The surface that the binder came to cover on human ENPP4, an ectonucleotide pyrophosphatase/phosphodiesterase, was made of helices, a short stretch of strand and several neighbouring loops. It mixed acidic and basic side chains with aromatic rings and small polar groups. The binder was a nanobody, with three variable loops, CDR1, CDR2 and CDR3, on a single framework. All structures and binding effects described here were computed, and however reasonable they look, none was measured.

Target sequence: LPPKLLLVSFDGFRADYLKNYEFPHLQNFIKEGVLVEHVKNVFITKTFPNHYSIVTGLYEESHGIVANSMYDAVTKKHFSDSNDKDPFWWNEAVPIWVTNQLQENRSSAAAMWPGTDVPIHDTISSYFMNYNSSVSFEERLNNITMWLNNSNPPVTFATLYWEEPDASGHKYGPEDKENMSRVLKKIDDLIGDLVQRLKMLGLWENLNVIITSDHGMTQCSQDRLINLDSCIDHSYYTLIDLSPVAAILPKINRTEVYNKLKNCSPHMNVYLKEDIPNRFYYQHNDRIQPIILVADEGWTIVLNESSQKLGDHGYDNSLPSMHPFLAAHGPAFHKGYKHSTINIVDIYPMMCHILGLKPHPNNGTFGHTKCLLVDQWCI

Starting nanobody: QVQLVESGGGLVQPGGSLRLSCVASGFTFDSSDYYAIGWFRQAPGKEREGLSSISGSSEGYTSYSDSVKGRFTISRDNAKNTVYLQMNSLKPEDTAVYYCAAGEYIRGSDYWTYDYWGQGTQVTVSS

In silico complex, binder last:
Amino acid sequence: LPPKLLLVSFDGFRADYLKNYEFPHLQNFIKEGVLVEHVKNVFITKTFPNHYSIVTGLYEESHGIVANSMYDAVTKKHFSDSNDKDPFWWNEAVPIWVTNQLQENRSSAAAMWPGTDVPIHDTISSYFMNYNSSVSFEERLNNITMWLNNSNPPVTFATLYWEEPDASGHKYGPEDKENMSRVLKKIDDLIGDLVQRLKMLGLWENLNVIITSDHGMTQCSQDRLINLDSCIDHSYYTLIDLSPVAAILPKINRTEVYNKLKNCSPHMNVYLKEDIPNRFYYQHNDRIQPIILVADEGWTIVLNESSQKLGDHGYDNSLPSMHPFLAAHGPAFHKGYKHSTINIVDIYPMMCHILGLKPHPNNGTFGHTKCLLVDQWCI
Amino acid sequence: QVQLVESGGGLVQPGGSLRLSCVASGFTFDSSDYYAIGWFRQAPGKEREGLSSISGSSEGYTSYSDSVKGRFTISRDNAKNTVYLQMNSLKPEDTAVYYCAAGEYIRGSDYWTYDYWGQGTQVTVSS
């Protein structure tokens, strides 16, 4: 029987939520499986880039989804939440569901994972849902489990995406213990429902399940605003993305725009593209704009003096507040094993190994995750 | 088209109570946690301040700012497509124009925003 894998993401699930809140269902899942306490994600620490990094094993500069808002100067195309369906944006890499779908006698399924409702290299999963945030977790789970149980050729790789706790983290901020406790309890109940459904359908014993996330969340405040309009006239540039990493396309001489911005705030770093720190692996793609602004943690770049944000992400990927976790259970994984840290790009070669797929060239290191797997010599 | 209309403002003595209403059209409350109606206020010469919100889902989750928690209560009536703000123990500092606003979460923007605003209703707390 071919091995099967379900990859689940709860968007914006900060790693230390596991220590600061109670998760009886998730803790039972971990107790019988593995936990990676911190996953170091890719810069920028945004949703679309990090979800694509998980499934390609690539840094953002290599897979081409470099932000949630992008502009390509040659084609004059814009990418955004309402304009994400053009394969042009996604075709710089091959995600694992495409590789899996192309195998003889296998198929892929997807419930809302970013990019799964787009044909990439002319390939889309046989079973997928068009993205719609109004579709309940239960309906997403019902579709995924139906496809895992009743498809020919069999579904061997499936993805499931949920918007929480990201939505609530933005709305309330991670420091709002009352609201975040309620939201995280609801997520734990959803994890309990997931496990129970898989058991009831006879899938639990032979299905590998990874539960992870793309990034964390940090607290924002009206006291921590960086007002761009006070530093530079908006007529001098085109704003491709705003906060916490602003993407600036100069309309005048780039050096002149840089000079107007470099002293705007002590709480913001201003980089010419070639000066972006090498540790970000965020330079070698035409979709990265000539100037980027990187706010300090908890600071918000604005065009006016107000912001409704109480929580945000996108900051430096070295910040613990930006890191998600990974938990996994199934026949490929040890039981009761805890690991401290992996890189988010390491998940891809591990998944390829579990599925018996040849990975495309990528930035992950299989050795970082091999101790999670029962069939590997950890030393 | 989303429209929001506030009512119930007026003059009240310190320690008194008022109940504000926000009637929505073009918007349905029992949709999801990704939609919300919030109450805001703005005193002369001050920035607009968020006070309370209630989610669009059937559970109707609420939040409150520290400045009003314990004194103000948000609620809704789905049949009337109306959100209420019950304001008790009013203080002169509560004097402001009160607004309701409708907001949503959009995954790809990683952003919560209130895009639709009412015209506002005046609340004056004075002895």

Residues were numbered sequentially along each chain, not by an antibody convention. Each design was built from, and compared with, the best one so far, called the parent. The first parent was the starting nanobody, which could not be placed reliably on the target.

The first design carried Asp30→Ser/Ser31→Gly/Tyr34→Arg, all in CDR1, and predicted binding was unchanged, remaining as poor as the parent's. The substitutions removed a negative charge, allowed the backbone more freedom and replaced an aromatic ring with a long cationic side chain. Neither molecule had a dependable position on the target, so there were no contacts to interpret, and the parent was kept.

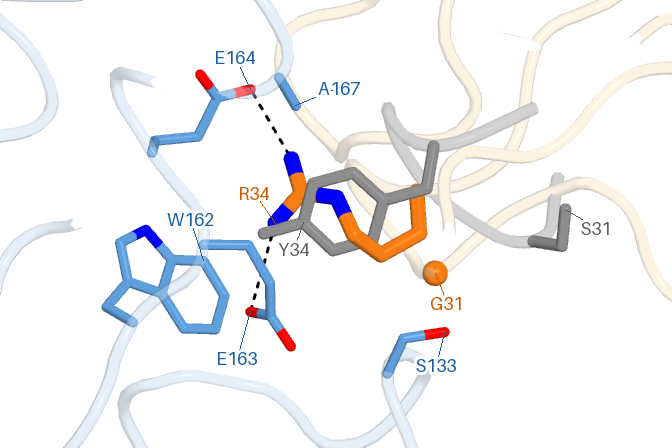
Tyr34→Arg and Ser31→Gly near target Ser133, Trp162, Glu163, Glu164 and Ala167, with old side chains in gray, new ones in orange and target residues in blue. Each close-up shows one of several predicted models, with close polar atoms joined by dashes; the description keeps to bonds found in a majority of the models.

Asp30→Ser/Ser31→Gly/Ser57→Tyr joined the same CDR1 pair to a substitution in CDR2, and brought neither a predicted gain nor a loss. Tyrosine offers far more surface for burial than serine, but the nanobody still found no well-defined orientation. The design was set aside.

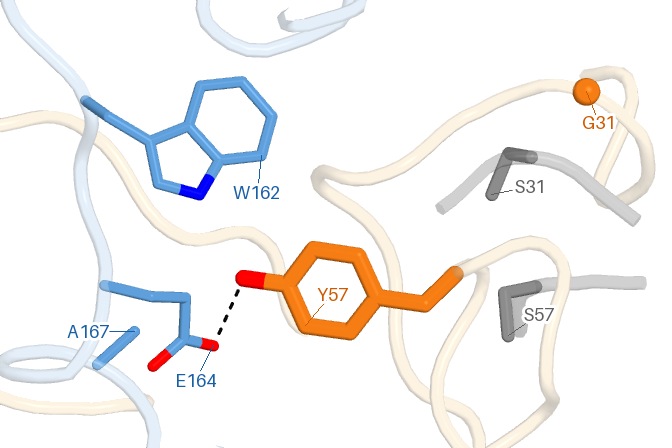
Ser57→Tyr and Ser31→Gly, shown with target Trp162, Glu164 and Ala167.

With Asp30→Ser/Ser31→Gly/Gly103→Ser, whose third substitution lay in CDR3, predicted binding stayed equally poor. Replacing a glycine narrows the shapes a loop can adopt, yet the placement on the target remained uncertain, and nothing was carried forward.

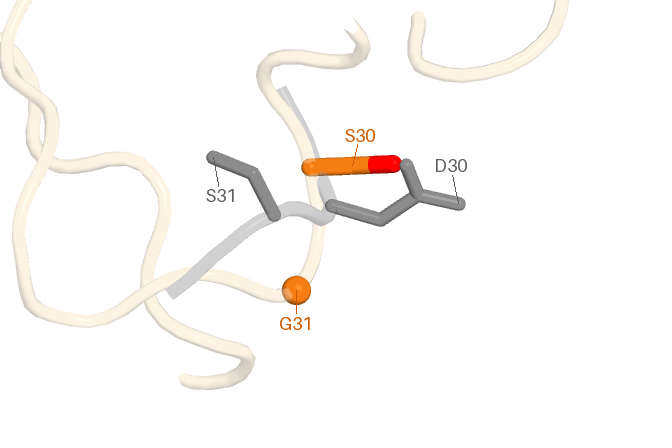
Asp30→Ser and Ser31→Gly, with no target residue near enough to be drawn.

Asp30→Ser/Ser31→Gly/Ser32→Asp also left predicted binding unchanged. In effect it moved a carboxylate two places along CDR1, and no trustworthy complex emerged to show what that charge might face. The starting nanobody remained the parent.

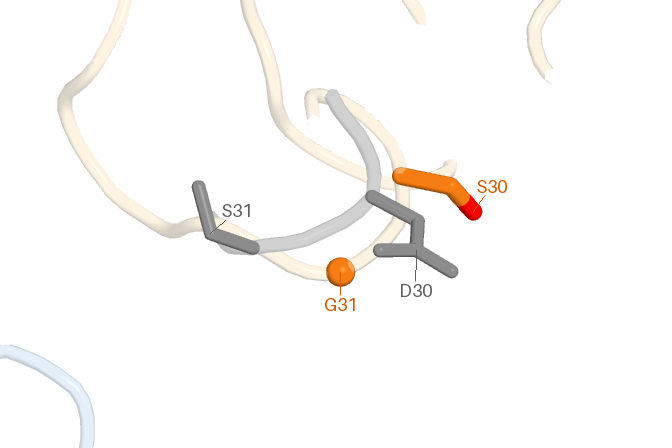
The binder's Asp30→Ser and Ser31→Gly substitutions, without any target residue in drawing range.

The next design, Asp30→Ser/Ser31→Gly/Ser53→Asp/Tyr61→Phe/Tyr111→His, altered all three loops and gave a large predicted gain. The nanobody now had a defined position. In CDR2, Asp53 formed a salt bridge with target Lys171, while Phe61 lay against target Arg182, Val183 and Lys186. A phenyl ring suits such a helical patch because arginine and lysine have long hydrocarbon stems, which together with valine provide a nonpolar surface. In CDR3, His111 only grazed target Lys309, and the binder's Ser30 and Gly31 made no lasting contact.

The CDR1 pair had not sufficed in any earlier combination, so the CDR2 substitutions were the likeliest contributors, although no variant separated them from each other or from the change at position 111. This design became the parent, with all five substitutions.

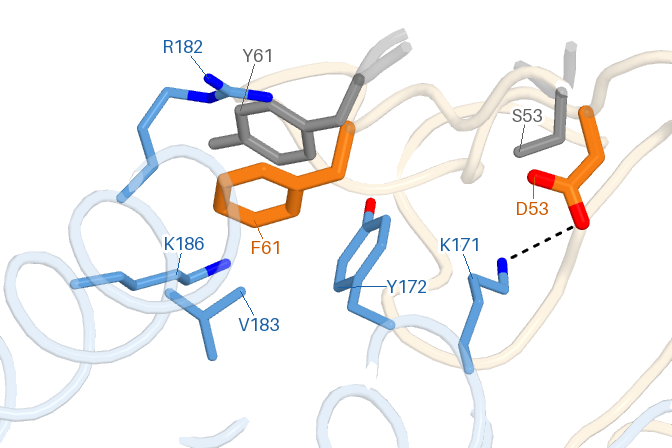
Tyr61→Phe and Ser53→Asp beside target Lys171, Tyr172, Arg182, Val183 and Lys186.

Tyr35→Ser, made alone in CDR1, greatly reduced predicted binding. The tyrosine had rested on target Ser134, which the short serine hardly reached. Other loops suffered as well: binder Thr62 lost its backbone hydrogen bond to target Tyr172, binder Glu104 lost its hydrogen bond to target Ser133, and binder Tyr105 no longer packed against target Asp166. This suggested that, in this parent, the ring helped to seat the wider interface. The substitution was not adopted.

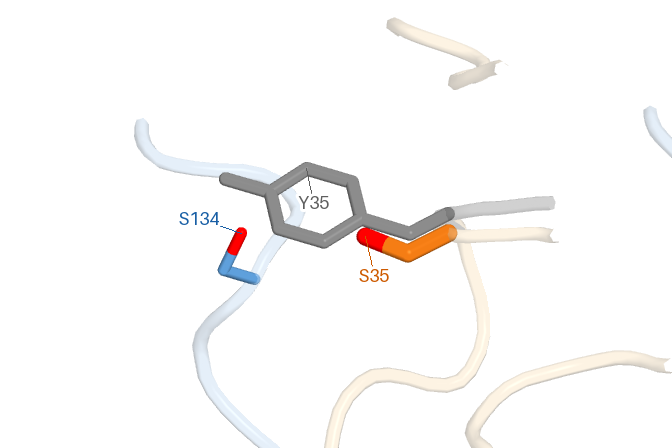
Tyr35→Ser next to target Ser134.

In CDR3, Tyr105→Phe caused a large predicted loss. The tyrosine had packed against target Glu163, Asp166, Ala167 and His170, with a side-chain hydrogen bond to Asp166 and a backbone hydrogen bond to target Ser133. Phenylalanine, which lacks only the hydroxyl, kept just the packing against Ala167 and His170. Contacts shifted elsewhere too: binder Tyr34 gained a hydrogen bond to target Glu163, for example, while binder Phe61 drew away from target Val183. The hydroxyl probably held the ring in place beside an acidic part of the target, and the parent kept its tyrosine.

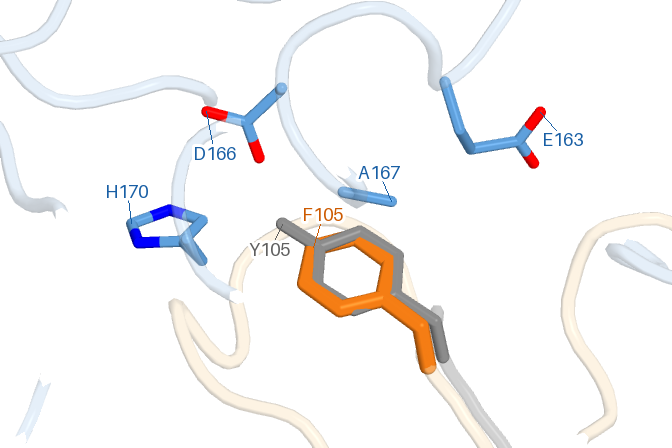
Tyr105→Phe among target Glu163, Asp166, Ala167 and His170.

Tyr34→Phe/Tyr35→Ser/Ser55→Tyr/Gly60→Ser/Gly103→Asp, spread over the three loops, slightly improved predicted binding. In CDR2, where Ser55 had made no stable contact, Tyr55 hydrogen-bonded to target Ser168 and leaned on target Lys171 and Tyr172, using both its hydroxyl and its ring. In CDR1, Phe34 preserved the packing against target Ser133, Trp162, Glu163, Glu164 and Ala167, but gave up the tyrosine's hydrogen bonds to Trp162 and to the backbone of the two glutamates. The binder's Ser35, Ser60 and Asp103 had no steady partners. Elsewhere, binder Asp110 gained a hydrogen bond to target Asn68, and binder Glu59 lost its salt bridge with target Lys186.

Tyr35→Ser, so costly alone, was thus tolerated in this company. The new contacts of Tyr55 may have compensated for it, but the five substitutions could not be judged separately. All passed into the new parent.

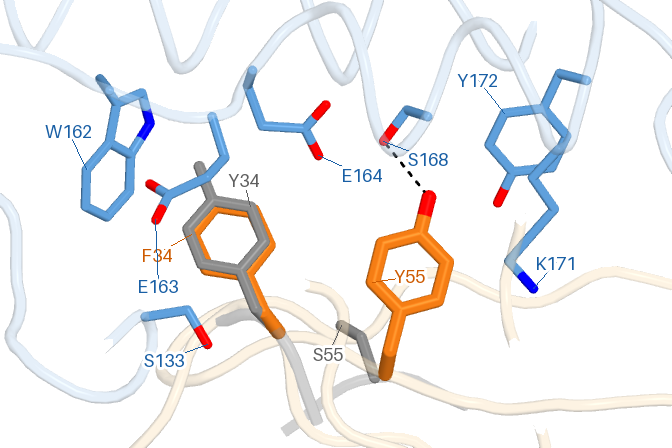
Tyr34→Phe and Ser55→Tyr with target Ser133, Trp162, Glu163, Glu164, Ser168, Lys171 and Tyr172.

The CDR3 substitution Arg107→Tyr reduced predicted binding sharply. Arginine had lain among target Phe48, Pro114, Tyr131 and Tyr161, with hydrogen bonds to the backbone of target Met112 and, through its own backbone, to Tyr131. It had also formed a salt bridge with target Asp84, despite the like charge of target Lys85 nearby. With tyrosine, the whole nanobody could no longer be positioned reliably. An aromatic lining can look like an invitation for another ring, but this site apparently needed the reach, charge or hydrogen-bond donors of arginine, which was retained.

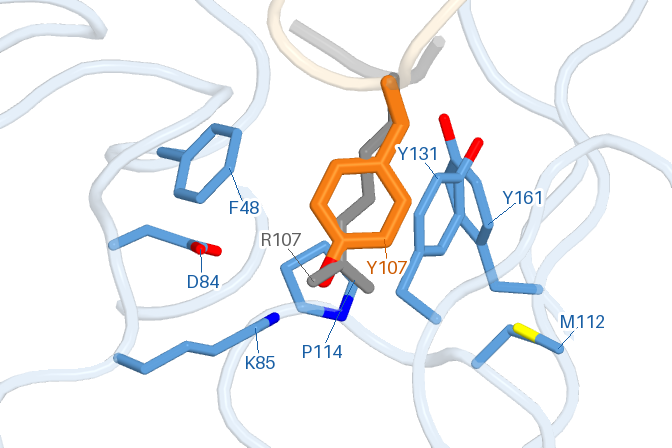
Arg107→Tyr amid target Phe48, Asp84, Lys85, Met112, Pro114, Tyr131 and Tyr161.

Gly56→Ser/Ser57→Gly/Asp103→Gly swapped two neighbours in CDR2 and restored a glycine in CDR3, and the result was a predicted loss. Binder Ser57 had just brushed target Lys186, and otherwise none of these positions had a persistent contact before or after. Lys186 traded its salt bridge with binder Asp33 for one with binder Glu59, and the hydrogen bonds from binder Thr62 and Glu104 to target Tyr172 and Ser133 disappeared. Direct contacts did not explain the loss, though moving a glycine may have reshaped CDR2. The parent stayed as it was.

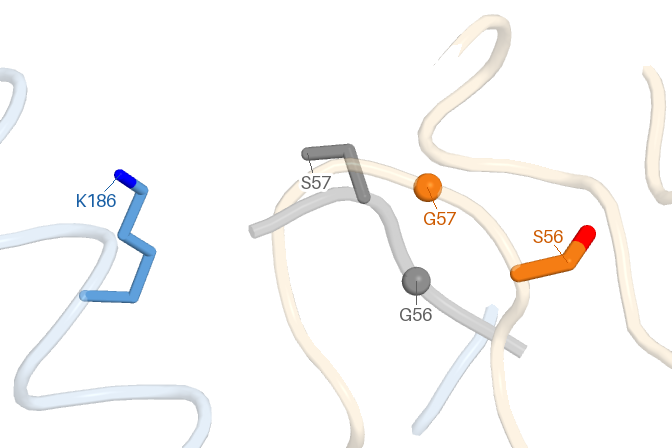
Ser57→Gly and Gly56→Ser near target Lys186.

Asp53→Glu lengthened a CDR2 side chain by one methylene and produced a large predicted loss. The salt bridge with target Lys171 survived, but the aspartate's packing against that lysine did not. Nearby, binder Tyr55 switched its hydrogen bond from target Ser168 to Tyr172, binder Phe61 lost touch with target Val183, and binder Thr62 lost its backbone bond to target Tyr172. The longer side chain seemed to push the loop out of register, so matching the charge was not enough. Asp53 was kept.

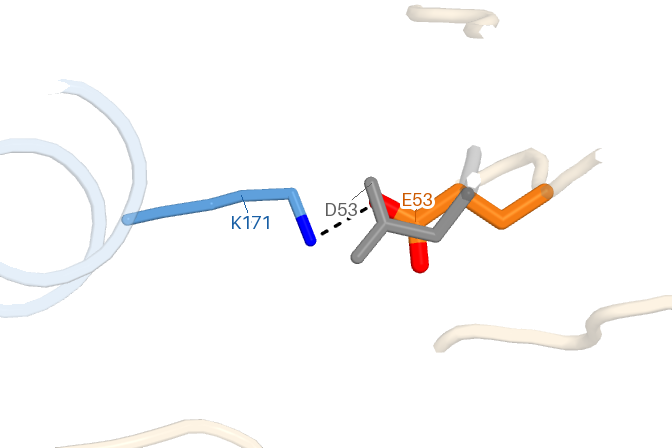
Asp53→Glu beside target Lys171.

With Asp103→Gly/His111→Leu, both in CDR3, predicted binding improved slightly. Histidine had packed against target Lys309, whereas leucine reached both Gln308 and Lys309 of that loop, plausibly fitting their aliphatic portions better. Binder position 103 had no steady contact in either form. Some hydrogen bonds were lost, including those from binder Glu104 to target Ser133 and from binder Asp110 to target Asn68. The leucine offered the more direct explanation for the gain, but it was never tried alone. Both substitutions went forward in the new parent.

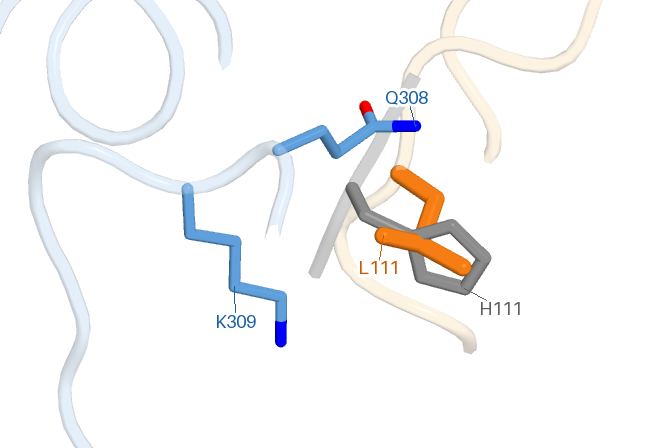
His111→Leu alongside target Gln308 and Lys309.

Ser32→Asn in CDR1 left predicted binding essentially unchanged. Either small polar side chain rested against target Ser134. A few interactions dropped away elsewhere, among them the salt bridge between binder Asp33 and target Lys186, without an evident net cost. The parent was not replaced.

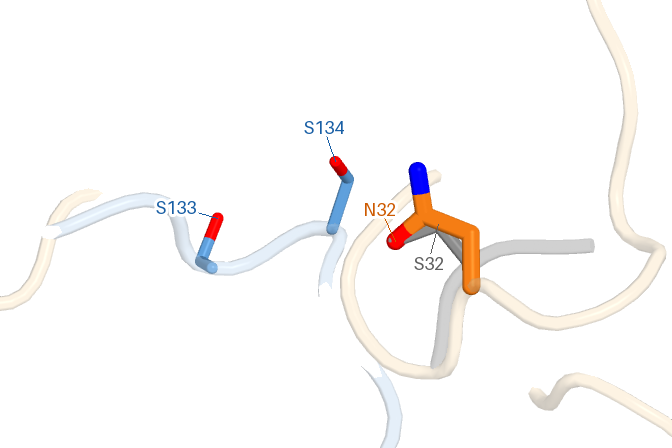
Ser32→Asn near target Ser133 and Ser134.

Phe61→Glu in CDR2 made no appreciable difference to predicted binding. The ring had packed against target Arg182, Val183 and Lys186. Glutamate still lay against Arg182, and it formed salt bridges with both basic residues and a hydrogen bond to target Tyr172. Meanwhile, binder Asp33 lost its own salt bridge with Lys186, and binder Tyr55 its packing against Tyr172. The new polar interactions apparently balanced what was given up, and the parent kept Phe61.

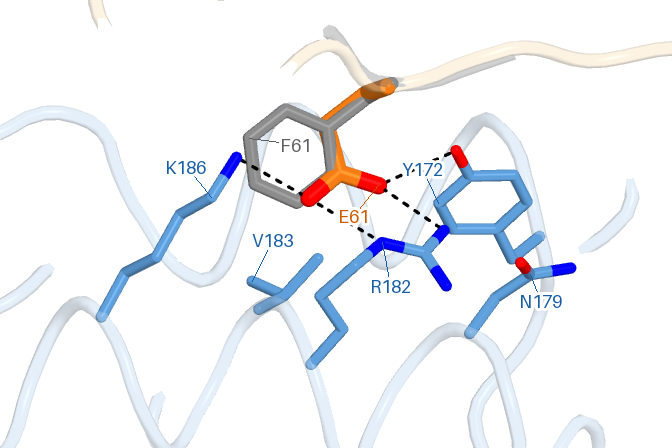
Phe61→Glu with target Tyr172, Asn179, Arg182, Val183 and Lys186.

The best design overall was therefore the one produced by Asp103→Gly/His111→Leu. It had a confidently modelled interface and showed a large predicted gain over the starting nanobody, from which it differed by Asp30→Ser/Ser31→Gly/Tyr34→Phe/Tyr35→Ser/Ser53→Asp/Ser55→Tyr/Gly60→Ser/Tyr61→Phe/Tyr111→Leu.

Final nanobody: QVQLVESGGGLVQPGGSLRLSCVASGFTFSGSDFSAIGWFRQAPGKEREGLSDIYGSSESFTSYSDSVKGRFTISRDNAKNTVYLQMNSLKPEDTAVYYCAAGEYIRGSDLWTYDYWGQGTQVTVSS

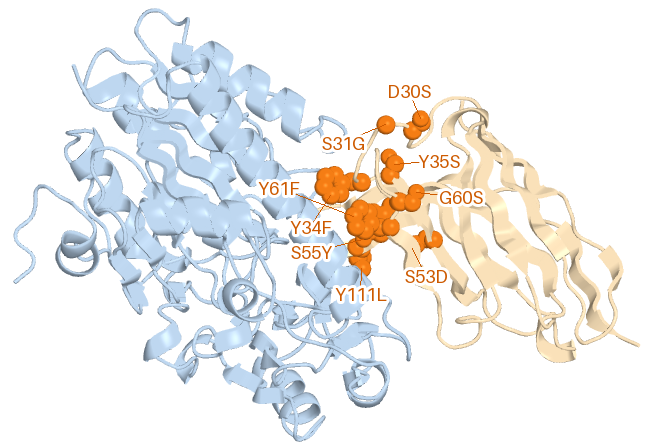
The whole final complex, with the target in pale blue, the binder in pale orange and the side chains that differ from the start as orange spheres.

Taken together, the predictions favored a binder anchored through CDR3 and CDR2. The clearest preferences were for arginine at 107, in the site lined by target Phe48, Tyr131 and Tyr161, tyrosine at 105, bonded to target Asp166, and a short aspartate at 53, paired with target Lys171. With less certainty, because they arrived in groups, the predictions supported tyrosine at 55, beside target Ser168 and Tyr172, and leucine at 111, against target Gln308 and Lys309. An aromatic ring at binder position 34 covered the region around target Trp162. Binder Asp110, paired with target Lys46, and binder Trp112, resting on target Ala167 and Lys171, also belonged to the interface but were never varied.

There was latitude at binder position 32, which accepted serine or asparagine, and at 61, where a ring or a carboxylate served about equally against the target's basic helix. The changes to avoid, judged by predicted binding, were lengthening the binder's Asp53, removing the hydroxyl of Tyr105, exchanging Arg107 for tyrosine, and shrinking Tyr35 to serine with no accompanying substitutions.